The target is a DUF4148 domain-containing protein from Oxalobacteraceae.

Target sequence: MATLIAPAFAQNTATPKIDARQERQEMRIEQGVNSGQLTAKETANLDKREAKIESDKMKAEADGKVTRKERVHLNRELDHTSNKIYRKKHNARTAG

Starting minibinder: NHKKKPPKPLNPLEIKIIIPLIIDLIEAIIEYIEDPSNAAKNKVIRKIRKTVIVYLLFINGDSDEDTEIIAGLVEYLRKDNQ

The predicted pose of the binder on its target:
Amino acid sequence: MATLIAPAFAQNTATPKIDARQERQEMRIEQGVNSGQLTAKETANLDKREAKIESDKMKAEADGKVTRKERVHLNRELDHTSNKIYRKKHNARTAG
Amino acid sequence: NHKKKPPKPLNPLEIKIIIPLIIDLIEAIIEYIEDPSNAAKNKVIRKIRKTVIVYLLFINGDSDEDTEIIAGLVEYLRKDNQ
Repeated sequence: MATLIAPAFAQNTATPKIDARQERQEMRIEQGVNSGQLTAKETANLDKREAKIESDKMKAEADGKVTRKERVHLNRELDHTSNKIYRKKHNARTAG
Repeated sequence: NHKKKPPKPLNPLEIKIIIPLIIDLIEAIIEYIEDPSNAAKNKVIRKIRKTVIVYLLFINGDSDEDTEIIAGLVEYLRKDNQ
């Protein structure tokens, strides 16, 4: 019963691979926070990037089917965010 | 202390984006209530974070005030996650 409700409008399932990438990035960010590799402000900026990606994904889904160009855009933004996570974690900079 | 502007109303597209996020959060809460686990709890926390941050983006835009609010949440969660 709950399963019927969840797939119908909670996930949409239009972009399951992108959803998985987002969740993995969120976990990488959390790991960076917990390890001290990311400051709170660095983390907040990365989270805002994730939120923008989420908004763009949901806009694409609200307009109908997610097109190939929209998928490319989302994956490129995920790539950019992935690089920022890596660079901030390996910057070894701490909050002053 | 009370220097932020009142939140603007969300436009129809922003509402269409927020509603599924809220529904997804509610479903995660129900899953946690029905079968409590650390994984289910963490999923609820992630959905709360995502919903709050998207909402802040819509009402304030990309503002420095939002960065400070989110940074405070991050510090709270880091402390609680020891």

All structures and binding effects described here are computed, and only experiments could confirm them.

The first candidate carries R78K in binder helix 3, where the arginine rests against target V33 and hydrogen-bonds to the backbone of target L38. The edit is predicted to be tolerated. Lysine keeps the V33 contact without the hydrogen bond, which suggests that the bond adds little. The starting design remains the reference, the best design so far and the basis for each new candidate.

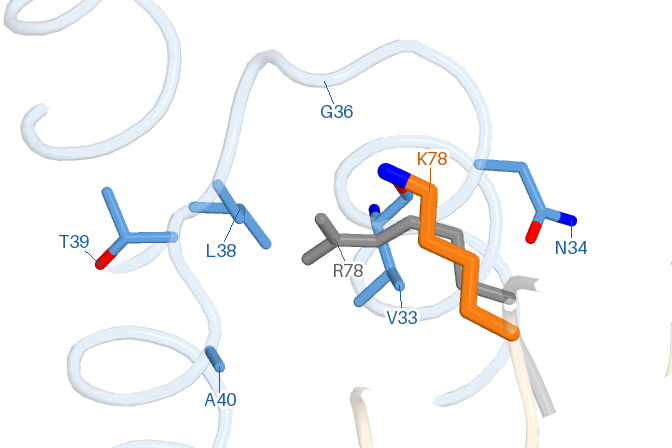
Binder edit R78K near target V33 and L38, with the old side chain in gray, the new one in orange and target residues in blue. Only one of the repeated predictions is pictured each time, with dashes for its possible hydrogen bonds; the discussion ignores those that don't recur across predictions.

The next candidate combines K47L, K50Y and V74M. Binder K47 has no steady partner, K50 forms salt bridges with target E26 and E54, and V74 sits against target V33, A40 and T43. The combination is predicted to impair binding and is dropped. The binder cannot be placed reliably on the target, so no new contacts can be read. Lost charge pairing or crowding at position 74 could be responsible, but neither is isolated.

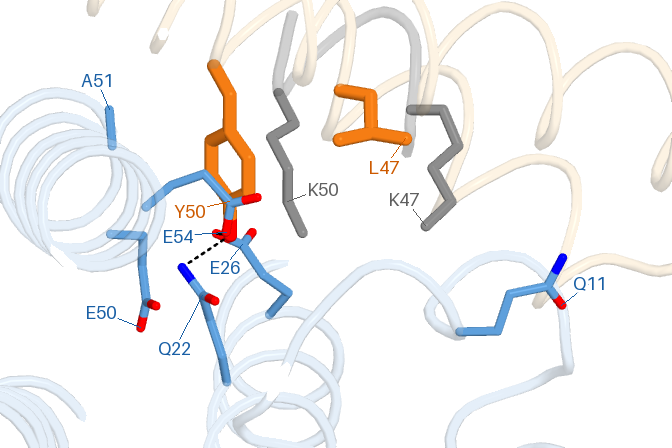
Binder edits K50Y and K47L, with target Q22, E26 and E54.

L57Q replaces a helix 2 leucine that touches target K52. This candidate scores level with the reference and is not kept. Glutamine instead lies against target K48 and hydrogen-bonds to its backbone, apparently an even trade for the nonpolar contact.

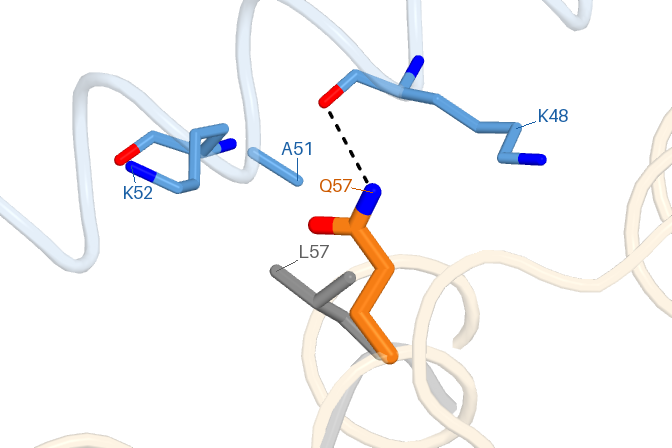
Binder edit L57Q beside target K48, A51 and K52.

I17L, L57K and E75V together alter all three binder helices. Beforehand, I17 contacts target M58 and K59, L57 contacts target K52, and E75 contacts target A40. The set is predicted to be tolerated, leaving the reference unchanged. L17 keeps only M58, K57 lies along target A51, K52 and S55, and V75 only grazes A40. Binder L13 and F58 lose target K59 and S55, respectively. Gains and losses may cancel.

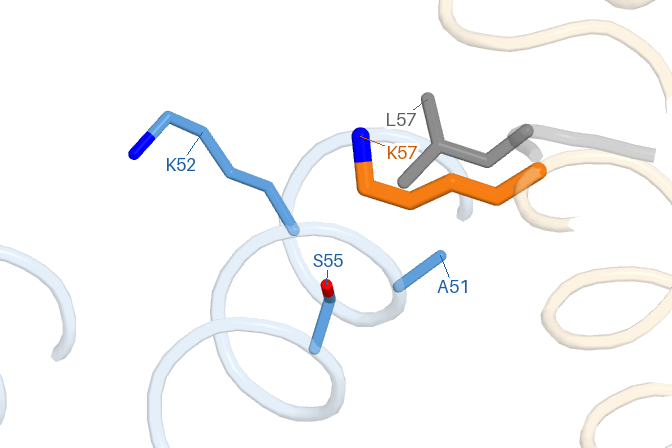
Binder edit L57K with target A51, K52 and S55.

E75W puts a large aromatic group in place of the glutamate against target A40. Affinity is expected to stay about the same, and the edit is set aside. Tryptophan hardly reaches A40, so its extra surface probably finds little to cover.

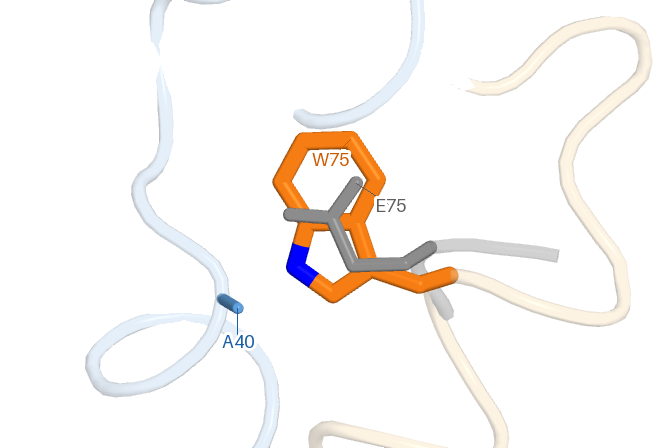
Binder edit E75W next to target A40.

D66N removes the charge from a helix 3 residue with no steady target contact. It is predicted to be advantageous, and this candidate becomes the reference. Asparagine has no steady partner either, and binder F58 loses its contact with target S55, so the contacts do not explain the gain. One possibility is reduced repulsion within the acidic stretch containing binder D62, D64 and E68.

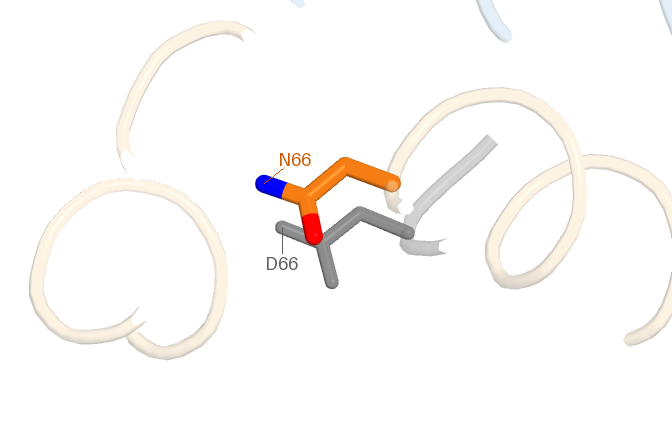
Binder edit D66N, with no target residue close enough to be drawn.

V74F enlarges the helix 3 valine that sits among target V33, A40 and T43. The edit is predicted to destabilize the complex and is discarded. Phenylalanine makes only a glancing contact with T43, while binder R46 and K50 lose their close packing with target E26 and E54, respectively. The ring seems too large for the site and may shift helix 2 as well.

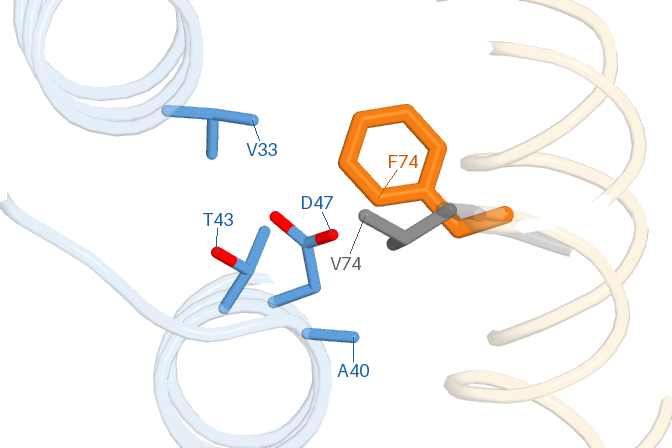
Binder edit V74F among target V33, A40, T43 and D47.

Another candidate joins N38Q, R78K and D80A. Of the three original residues, only R78 steadily touches the target, at V33. The candidate scores far above the reference and replaces it. K78 still touches V33, Q38 and A80 have no steady partners, and binder V74 loses its V33 contact, none of which accounts for so large a gain. R78K alone is neutral in the starting design, but the credit here cannot be assigned to any single edit.

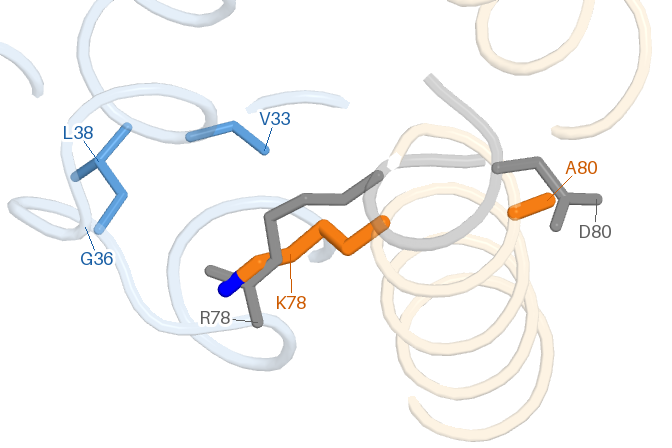
Binder edits R78K and D80A near target V33, G36 and L38.

I17A shortens a helix 1 side chain that leans on target M58. It is expected to enhance affinity and is carried forward. Alanine still reaches M58, binder E14 now touches it too, and binder L13 moves from target K59 to M58 and A62. The smaller residue probably lets helix 1 settle around the methionine, and alanine also favors helical structure.

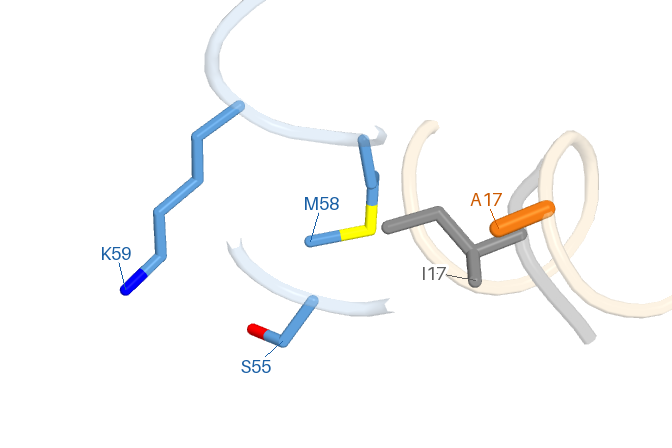
Binder edit I17A facing target S55, M58 and K59.

R49K exchanges one positive residue for another at the helix 2 salt bridge to target D47. It is predicted to be tolerated, and the reference keeps arginine. Lysine preserves the bridge and lies against D47. Elsewhere, binder V74 and K78 gain contact with target V33, while E14 loses target M58. The charge appears to matter more than which side chain supplies it.

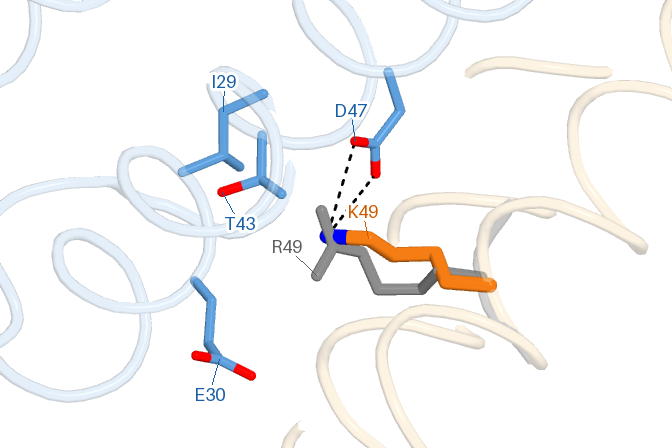
Binder edit R49K with target I29, E30, T43 and D47.

D64W replaces a helix 3 aspartate that only brushes target K48. The candidate scores about even with the reference and is not adopted. Tryptophan finds no lasting contact, suggesting that this position lies outside the working interface.

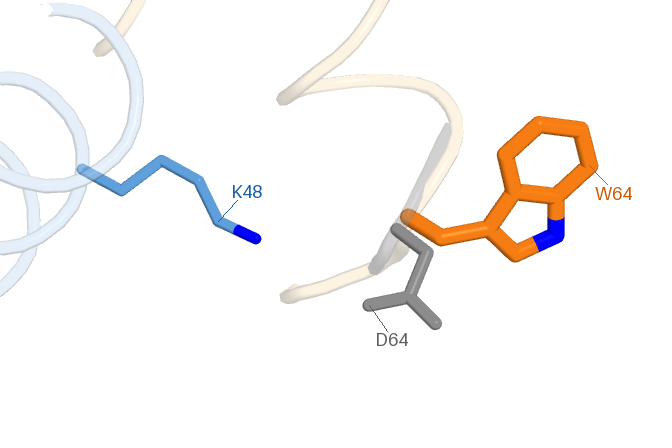
Binder edit D64W near target K48.

L13I, N42R and I70T are made together. In the reference, L13 touches target M58 and A62, N42 touches target E30, and I70 touches target A44 and K48. The set is predicted to be damaging and is dropped. R42 gains a salt bridge to E30, but I13 trades M58 for target K59, T70 loses K48, and binder E14 also parts from M58. The lost packing may outweigh the new charge pair, although the three effects cannot be separated.

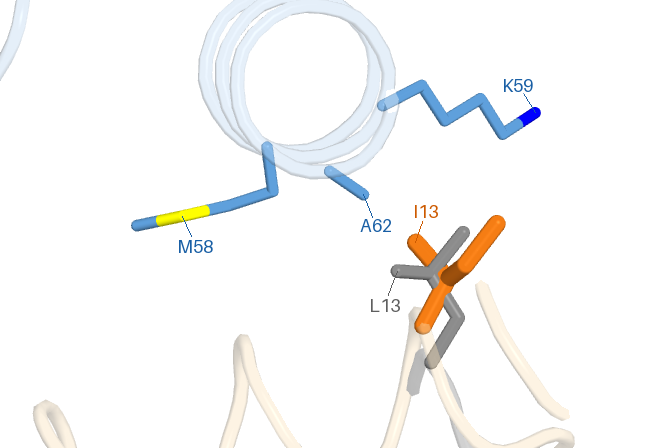
Binder edit L13I beside target M58, K59 and A62.

E14W substitutes tryptophan for the helix 1 glutamate that lies against target M58. It is predicted to impair binding severely, so glutamate stays. Tryptophan makes no steady target contact, and the distant binder S63 loses its backbone hydrogen bond to target K48. Although aromatic rings often pair well with methionine, the added bulk or lost charge here may disturb how the whole binder sits.

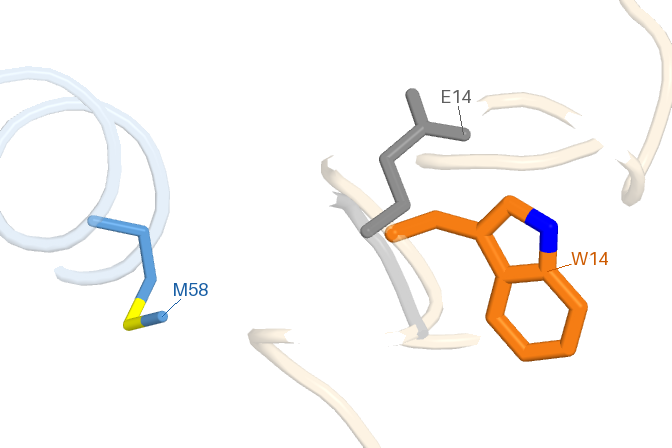
Binder edit E14W next to target M58.

N42K, made alone, places a positive charge where the helix 2 asparagine meets target E30. It is expected to reduce affinity and is not kept. Lysine scarcely touches E30 and forms no salt bridge, though binder K78 gains contact with target V33. Since the candidate containing N42R also scores below the reference, a short neutral side chain may suit this position better than a long positive one.

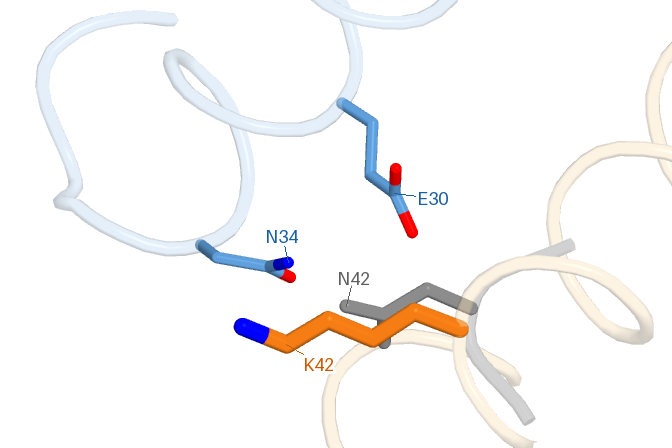
Binder edit N42K with target E30 and N34.

K50H changes the lysine that forms salt bridges with target E26 and E54. The edit is predicted to be tolerated, and the reference stands. Histidine stays against both glutamates and hydrogen-bonds to each, so a polar group that reaches both can apparently stand in for the charge pairs.

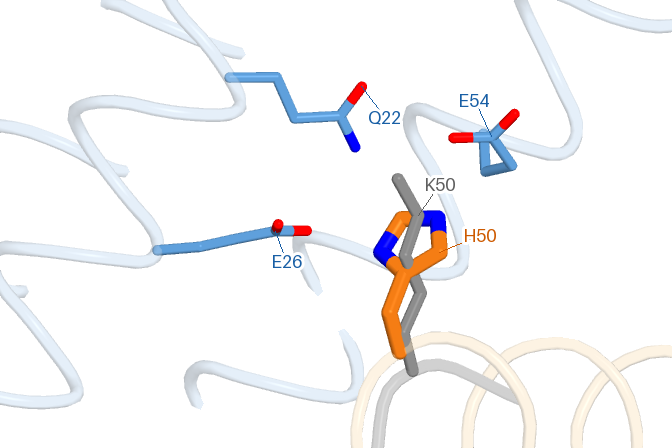
Binder edit K50H with target Q22, E26 and E54.

I53S puts a small polar residue in place of the helix 2 isoleucine that contacts target D47 and A51. It is predicted to stabilize the complex and enters the reference. Serine keeps only D47. Binder R49 now also lies against D47, N42 gains a hydrogen bond to target E30, and N66 reaches target K48, while R46 loses its salt bridge to target E23. Removing a bulky nonpolar group beside an aspartate probably lets the neighboring polar residues fit more closely.

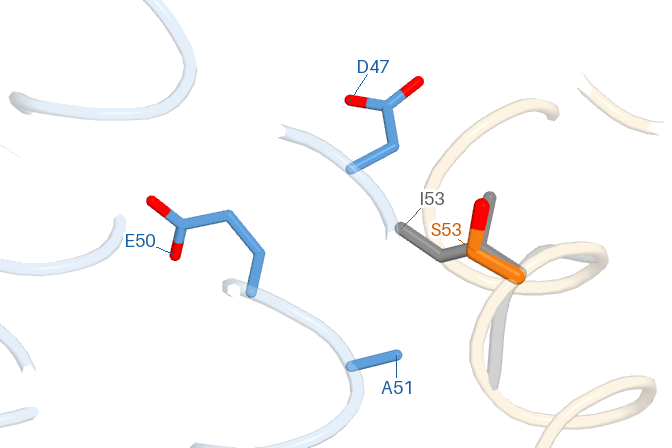
Binder edit I53S facing target D47, E50 and A51.

This candidate is the best overall. It carries I17A, N38Q, I53S, D66N, R78K and D80A, scores far above the starting design, and has a confidently predicted interface.

Final sequence: NHKKKPPKPLNPLEIKAIIPLIIDLIEAIIEYIEDPSQAAKNKVIRKIRKTVSVYLLFINGDSDENTEIIAGLVEYLKKANQ

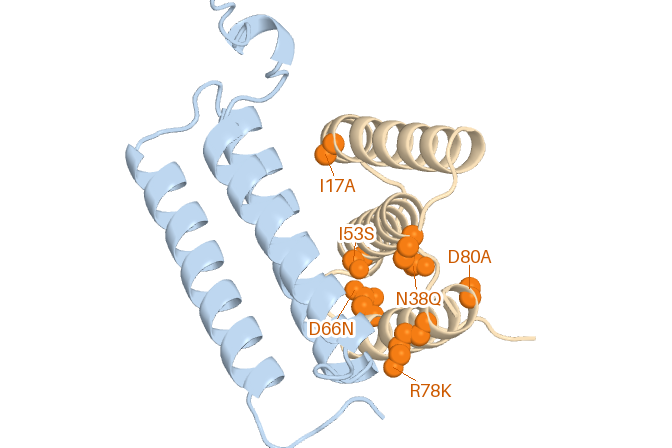
The final complex, with the target in pale blue, the binder in pale orange and side chains that differ from the start as orange spheres.

The predictions favor a binder that matches this helical target's charges and fits closely over its small nonpolar patches. On helix 2, positive R46, R49 and K50 pair with target E30, D47 and the E26 and E54 pair, respectively. Lysine also serves at 49, and histidine at 50. Short polar residues are favored beside them, asparagine at 42 and serine at 53. Target K48 is held by a salt bridge from binder D62 and hydrogen bonds from the S63 backbone and T67, although these positions are not varied.

Around target M58, the favored arrangement is binder L13, E14 and F58 with a small residue at 17. On helix 3, aliphatic I70 and V74 cover target A40, T43, A44 and K48. Binder positions 57, 64 and 75 accept quite different side chains, and a neutral amide is preferred to aspartate at 66. Q38, K78 and A80 are supported only as a group. The predictions argue against large aromatic residues at binder positions 14 and 74, and against lysine at 42, even with an acidic target residue nearby.